Substitutions in a nanobody against a fungal SCP domain protein

The target is an SCP domain-containing protein from Cochliobolus heterostrophus.

Target sequence: MEMKTLTHKRQLELNAMDTVTASKGVMIHKLNPGTFGQVLAPGDTTNFEHVFVGGWLCEKPETPGLDGVCQRESDGWDYRGQTGHAEILMSKDFSEIGCAHSTGIWCCDLA

Starting nanobody, numbered sequentially along the chain: QVQLVESGGGSVQAGGSLRLSCVASGDISSIDVMGWFRQAPGKEREGVAALVVLSGITYYADSVKGRFTVSLDNAKNTVYLQMNSLKPEDTALYYCAALLRGLLAPFSPSLWGYWGQGTQVTVSA

This is the structural model for those sequences.
Amino acid sequence: MEMKTLTHKRQLELNAMDTVTASKGVMIHKLNPGTFGQVLAPGDTTNFEHVFVGGWLCEKPETPGLDGVCQRESDGWDYRGQTGHAEILMSKDFSEIGCAHSTGIWCCDLA
Amino acid sequence: QVQLVESGGGSVQAGGSLRLSCVASGDISSIDVMGWFRQAPGKEREGVAALVVLSGITYYADSVKGRFTVSLDNAKNTVYLQMNSLKPEDTALYYCAALLRGLLAPFSPSLWGYWGQGTQVTVSA
């Protein structure tokens, strides 16, 4: 199984920014036109890779391509039995991504 | 663990209306999104409608916009699908589904974690 590459798209980034700006620090979903999937997590602006890899992808640490990075990146995360964030990011339903942060919440929109 | 039970399916003439109900039970405090999917014979399961529990925001497939309405009664832990102006193309097995916190994909059935058993809707010409 090959690791899927998501292409950055500015409109999804703008959609994600609208979501986190409108929610004002609360994790509330909002799909603007052009967005078909969305992930949310808490985090600050300095740790996007820790949120993206540690918070989302490492829900399924056995995924090919992670190569043991979750031993470090999962530190501080409590998945509470969830795997859906890793699954949506690896889903064949999506090929494009855009992310944004505001008020302690990271959002990535997918299409 | 979450259990979802649909009801309200049946047979109706084209142009008619039906209201589906889905009662959620179990550990429902972690449910963030409730939704409806449908599967017609020989076709893949497709998203119909979704509702974000916390905000009340709703999403609809283009084929049902203006005809179907999803709503939630939090006191009864029940999501509804009001289906108006029904067409023969709406004939399908309708499923209630739920997503946990921080994830929304209204039209990607493989990503939803909890499913009901389905209720049949049949619309005759």
């Amino acid at each position: 199984m090959e690791m899927k590459t998501l292409t950055h798209k500015r409109q999804l980034e703008l959609n994600a920014m609208d979501t986190v700006t409108a929610s004002k620090g609360v994790m509330i979903h909002k799909l603007n036109p052009g967005t078909f999937g969305q992930v949310l997590a808490p985090g600050d602006t300095t740790n996007f890779e820790h949120v993206f890899v540690g918070g989302w992808l490492c829900e399924k640490p056995e995924t090919p391509g992670l190569d043991g990075v979750c031993q470090r990146e999962s530190d501080g995360w409590d998945y509470r039995g969830q795997t859906g964030h890793a699954e949506i990011l690896m889903s064949k339903d999506f090929s494009e991504i855009g992310c944004a942060h505001s008020t302690g919440i990271w959002c990535c929109d997918l299409a | 663990q979450v259990q979802l039970v649909e009801s309200g399916g049946g047979s109706v003439q084209a142009g008619g209306s039906l209201r589906l109900s889905c009662v959620a039970s179990g550990d429902i405090s972690s449910i963030d999104v409730m939704g409806w999917f449908r599967q017609a014979p020989g076709k893949e399961r497709e998203g119909v409608a979704a509702l974000v529990v916390l905000s009340g925001i709703t999403y609809y497939a283009d084929s049902v916009k203006g005809r179907f309405t999803v709503s939630l009664d939090n006191a009864k832990n029940t999501v509804y699908l009001q289906m108006n102006s029904l067409k023969p193309e709406d004939t399908a097995l309708y499923y209630c589904a739920a997503l946990l916190r921080g994830l929304l994909a209204p039209f990607s059935p493989s990503l939803w974690g909890y499913w009901g058993q389905g209720t049949q809707v049949t619309v005759s010409a």

All structures here, and all verdicts on whether a substitution strengthens, weakens or maintains binding, come from computation rather than measurement.

1. S108G removes the hydroxyl with which Ser108, in the nanobody's CDR3, hydrogen-bonds to target Asp93. The mutant is predicted to bind worse than the starting design, and no reliable complex emerges. Glycine cannot donate a side-chain bond to the carboxylate and may also loosen the loop.

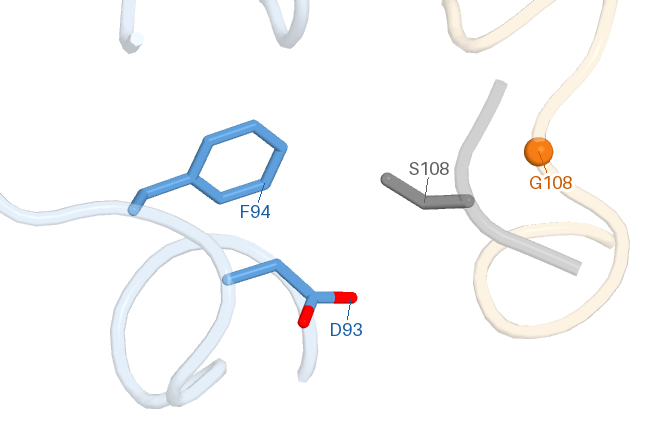
S108G near target Asp93 and Phe94, with the old side chain in gray, the new in orange and target residues in blue. In every panel, a dashed line is a polar contact in that particular model; the text counts only contacts that most of the models share.

2. I57R/L103I alters CDR2 Ile57, which grazes target His29, and CDR3 Leu103, which packs against target Gly84 and Ile88 and bonds to His29 through its backbone. The pair is expected to enhance affinity and is carried forward. Arg57 bonds to the His29 backbone and lies against Lys30, despite their like charges. Ile103 keeps its backbone bond and packs against Gly84 and His85. Either substitution, or both, could be responsible.

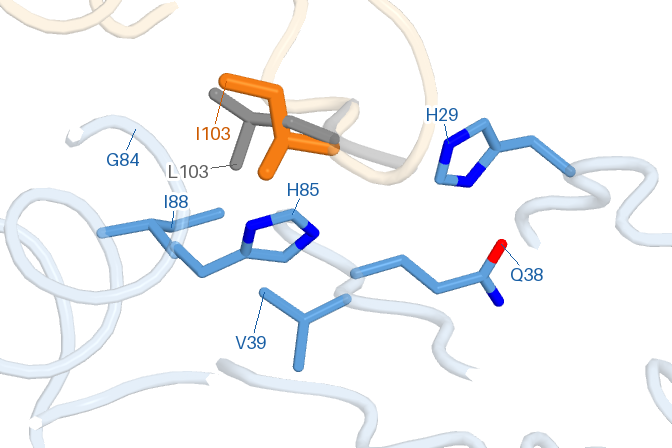
L103I with target His29, Gly84, His85 and Ile88.

3. S55Y places an aromatic ring in CDR2, where serine lightly contacts target Ile28 and His29. Predicted binding is far worse than for the best design so far, the double mutant. The model gives no dependable placement, perhaps because the loop cannot accommodate the ring.

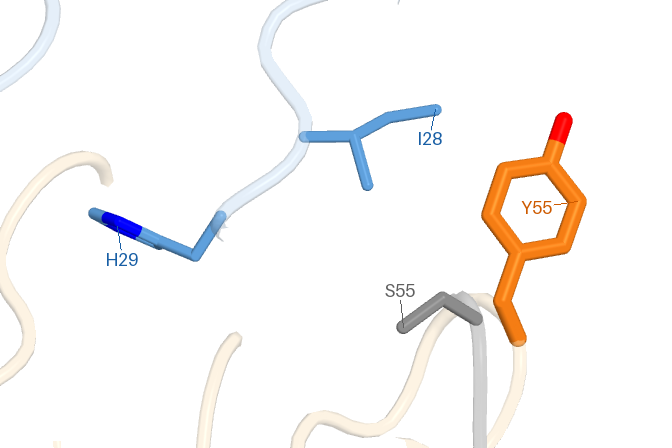
S55Y beside target Ile28 and His29.

4. S55G/A105S strips the side chain from the same serine and adds a hydroxyl to CDR3 Ala105, which brushes target Phe36, Gly37, Ile88 and Phe94. Together they are expected to reduce affinity sharply, and the binding mode becomes uncertain. Added flexibility at 55 or a polar group in greasy surroundings at 105 could explain this, but the effects cannot be separated.

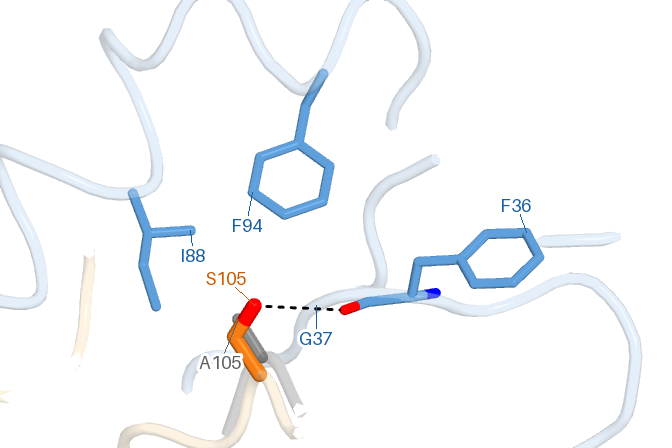
A105S among target Phe36, Gly37, Ile88 and Phe94.

5. D32V replaces a CDR1 carboxylate at the fringe of target His29 with a branched hydrocarbon. This mutant is predicted to bind much worse, with no credible complex. Such a faint contact does not explain the loss, although the aspartate might support the nanobody's own loops.

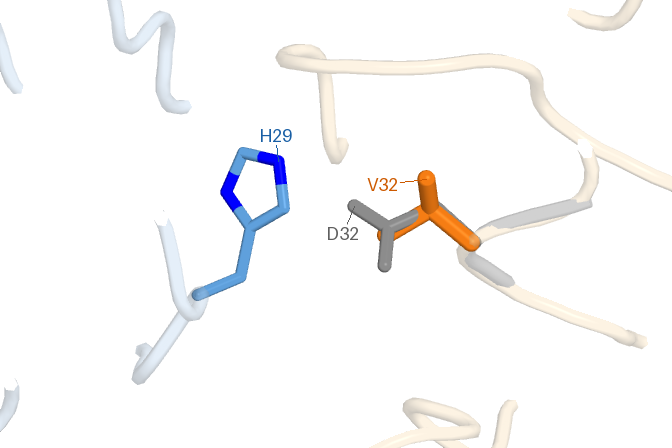
D32V next to target His29.

6. L54Q makes a polar residue of CDR2 Leu54, which at this stage only skims target Met27 and Ile28. Expected affinity is essentially unchanged, and leucine stays. Gln54 rests against Ile28, suggesting that its methylene groups can stand in for leucine there.

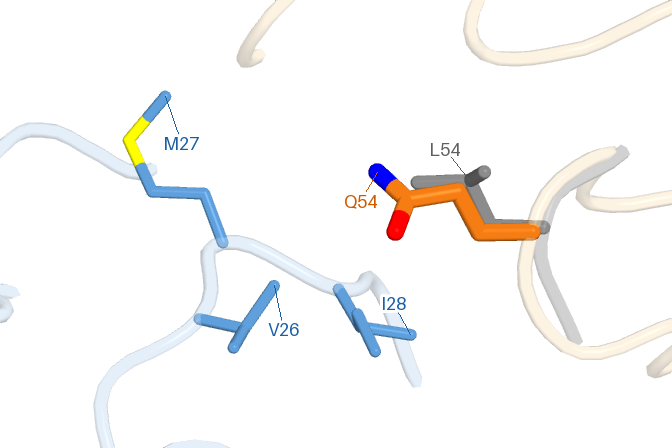
L54Q alongside target Val26, Met27 and Ile28.

7. L100Y changes the CDR3 leucine that packs against target Gln82. The mutant is predicted to bind better and becomes the best design so far. Tyr100 has the same partner, and its flat ring plausibly offers the glutamine side chain a broader surface.

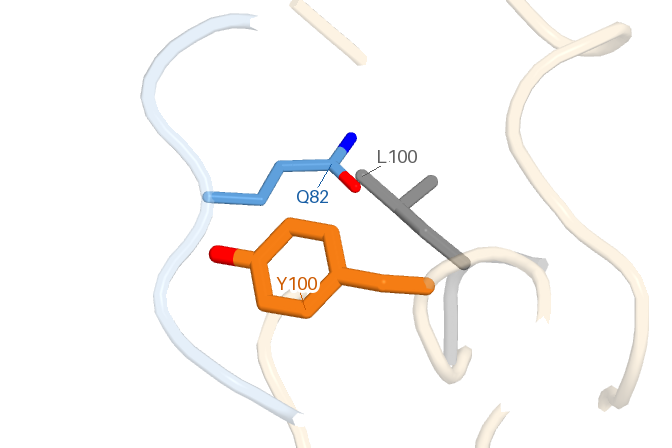
L100Y with target Gln82.

8. L111I moves the side-chain branch of CDR3 Leu111, which contacts target Glu87, Ile88, Ser91 and Phe94. A large gain in affinity is expected, and the substitution is kept. Ile111 packs only against the helical residues Glu87 and Ile88. Elsewhere, hydrogen bonds form from nanobody Ser30 to target Arg80 and from the Gly102 backbone to target His29. The Arg57 bond to the His29 backbone reappears, while Leu54 loses its packing on Ile28. Isoleucine may therefore help by reseating the whole nanobody.

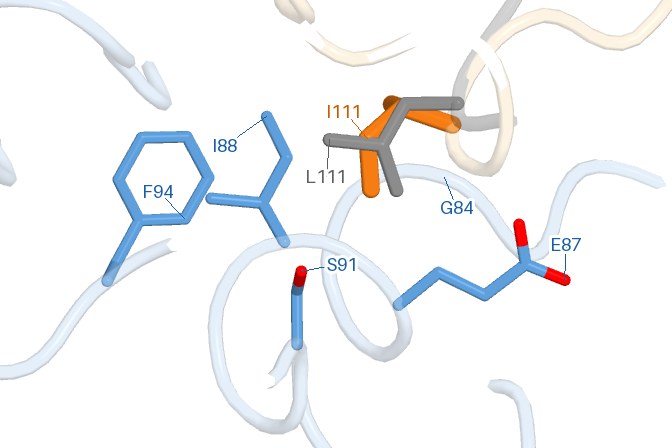
L111I near target Glu87, Ile88, Ser91 and Phe94.

9. S110D introduces a negative charge at CDR3 Ser110, which just reaches target Glu87. The mutant is predicted to bind far worse and cannot be positioned with confidence. Repulsion from Glu87, and possibly from nearby target Asp93, is a likely cause.

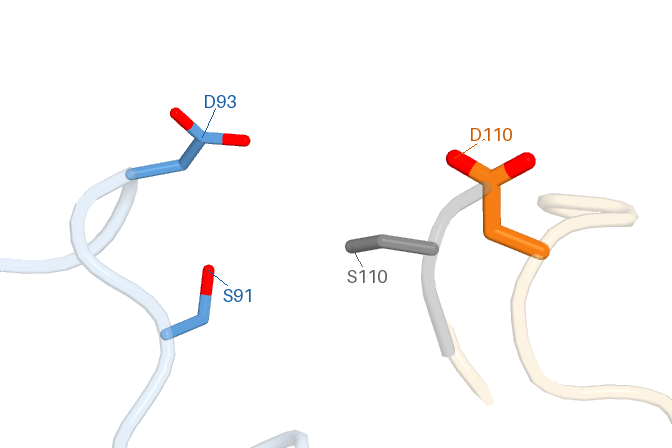
S110D near target Ser91 and Asp93.

10. Y59K exchanges CDR2 Tyr59, which both packs against target Leu31 and hydrogen-bonds to its backbone, for lysine. Expected affinity falls steeply, and no convincing complex is found. A flexible, charged chain probably cannot reproduce the ring's packing or its precisely held hydroxyl.

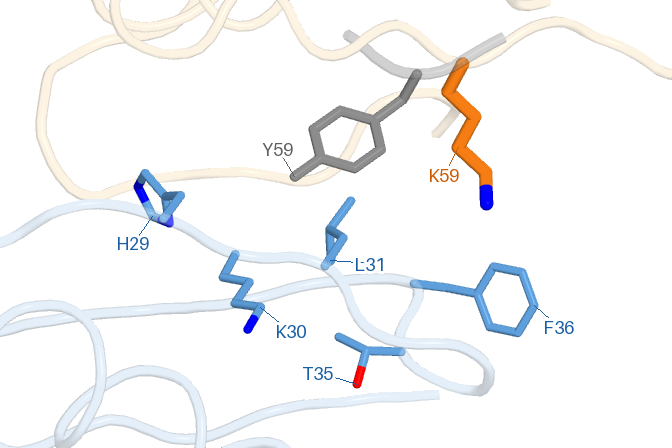
Y59K with target His29, Lys30 and Leu31.

11. L104V shortens CDR3 Leu104, which lies against target His29 and Leu31 and forms a backbone-to-backbone bond with Gln38 in a target strand. The prediction is much worse binding. Val104 retains these contacts and even packs against Gln38, but the Ser30 bond to target Arg80 and the Gly102 bond to target His29 disappear. The shorter side chain may shift the loop enough to disturb other anchors.

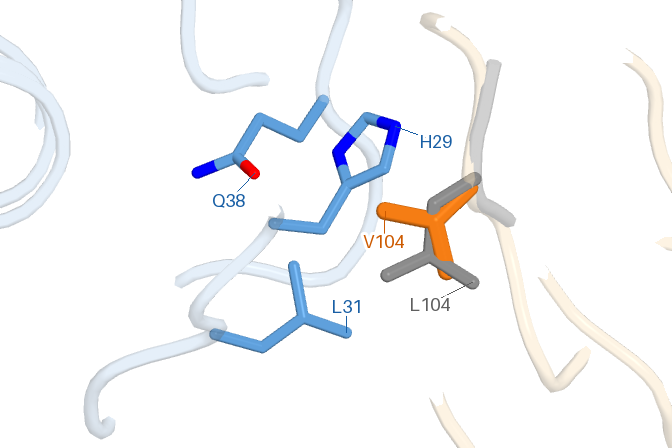
L104V with target His29, Leu31 and Gln38.

12. L104P puts proline in place of the same leucine, with its packing and its backbone link to target Gln38. The substitution is expected to reduce affinity greatly, and the modelled complex is unreliable. Proline lacks an amide hydrogen and restricts the backbone, which could disrupt that link. Like valine, it also lacks leucine's reach.

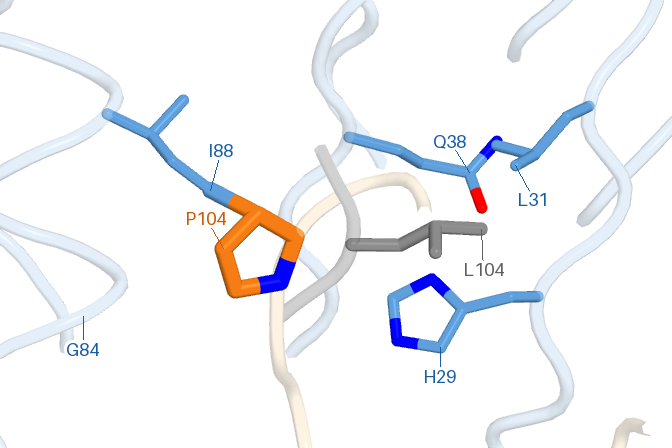
L104P with target His29, Leu31 and Gln38.

13. G102Y adds a side chain to CDR3 Gly102, whose backbone bonds to target His29, His85 and the Leu40 backbone. The mutant is predicted to bind worse. Tyr102 packs against Met27 and Leu40 but gives up the His29 bond. Nanobody Arg101 also loses its packing on Met27, and Ser30 its bond to Arg80. The ring seems to win its contacts at the expense of existing ones.

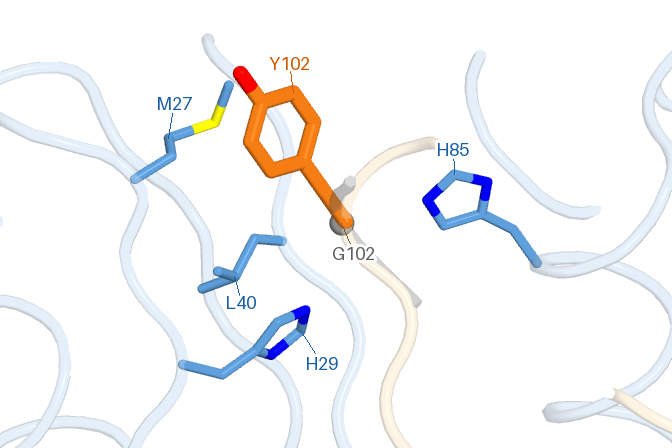
G102Y among target Met27, His29, Leu40 and His85.

14. Y59S keeps a hydroxyl but removes the ring with which nanobody Tyr59 covers target Leu31. A large drop in affinity is expected, with no trustworthy binding mode. Serine is probably too short to reach the Leu31 backbone. Taken with the lysine mutant, this suggests that polarity alone cannot replace the ring.

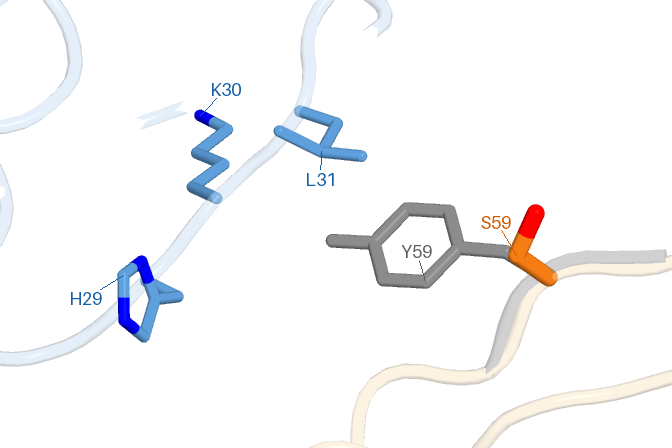
Y59S laid onto the earlier design's pose, with target His29, Lys30 and Leu31.

15. G102Q gives a slimmer, polar side chain to the glycine that bonds to target His29, Leu40 and His85. Predicted binding is far worse. Gln102 packs against Met27 and Leu40 but loses the His85 bond, which passes to the backbone of nanobody Arg101. As with tyrosine, Arg101 leaves Met27 and the Ser30 bond to Arg80 breaks. Glycine apparently lets the backbone sit close enough to make all three bonds.

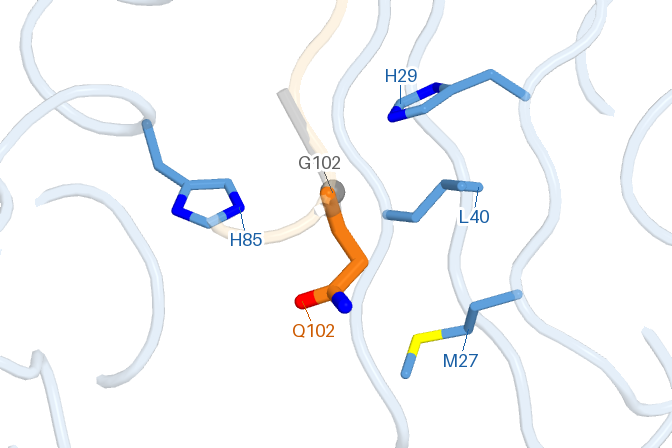
G102Q among target Met27, His29, Leu40 and His85.

16. L99Q changes CDR3 Leu99, which has no consistent contact with the target. It is expected to enhance affinity and joins the best design so far. Gln99 lightly touches target Gln82 and Gly84, and nanobody Leu54 packs against target Ile28 again. An amide may suit this polar edge, though such slight contacts leave the reason uncertain.

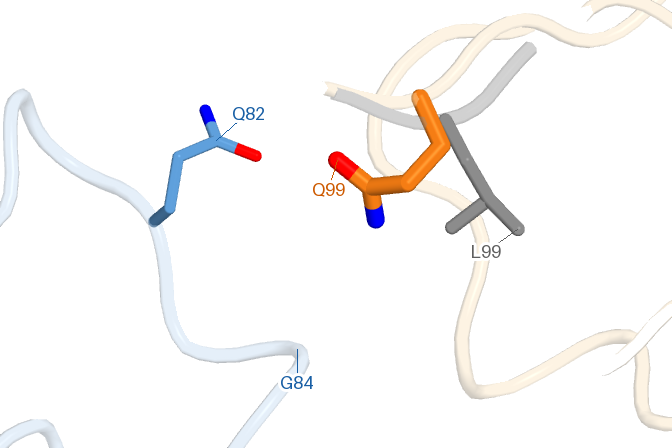
L99Q near target Gln82 and Gly84.

17. D27E lengthens CDR1 Asp27, which marginally contacts target Arg80, without altering its charge. The mutant is predicted to bind about equally well, so aspartate remains. Glu27 finds no lasting partner, although nanobody Ile103 gains packing against target Ile88. The longer reach yields no steady salt bridge.

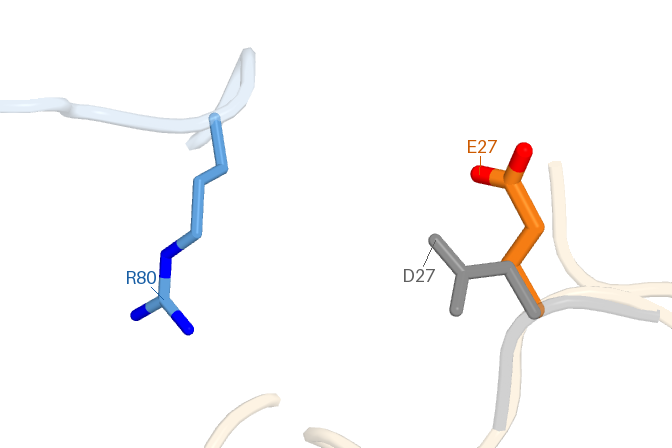
D27E near target Arg80.

The best design overall is mutant 16, I57R/L99Q/L100Y/L103I/L111I. Its interface is modelled with confidence, and it is predicted to bind far better than the starting nanobody.

Final sequence: QVQLVESGGGSVQAGGSLRLSCVASGDISSIDVMGWFRQAPGKEREGVAALVVLSGRTYYADSVKGRFTVSLDNAKNTVYLQMNSLKPEDTALYYCAAQYRGILAPFSPSIWGYWGQGTQVTVSA

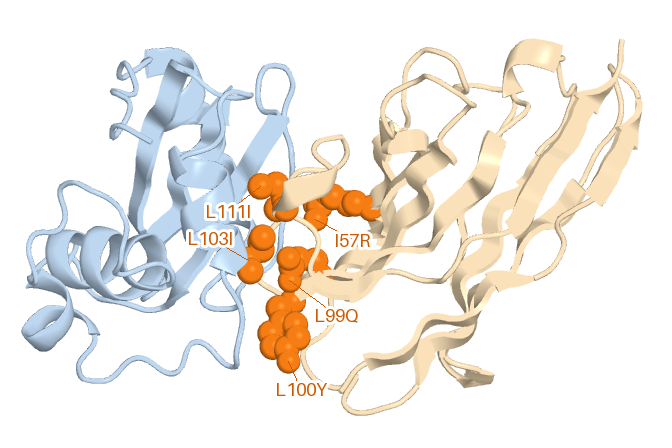
The final complex, with the target in pale blue, the nanobody in pale orange and side chains that differ from the start as orange spheres.

Against this target, the predictions favor a CDR3 whose backbone at 102 to 104 hydrogen-bonds to target His29, Gln38, Leu40 and His85. They prefer glycine at 102 and leucine at 104, while isoleucine at 103 is supported only together with Arg57. Target Leu31 is best covered by nanobody Tyr59, Leu104 and Pro106. Isoleucine at 111 suits the target helix at Glu87 and Ile88, with Ala105 beside Ile88 and Phe94. Around target Arg80 and Gln82, the preferred nanobody residues are an aromatic Tyr100, a polar Gln99 and the hydrogen-bonding Ser30 and Tyr114, while Ser108 supplies a hydroxyl to target Asp93.

Positions 27 and 54 tolerate the substitutions tried. The predictions argue against bulk at 55 or 102, valine or proline at 104, valine in place of Asp32, a negative charge at 110, and loss of either the ring at 59 or the hydroxyl at 108.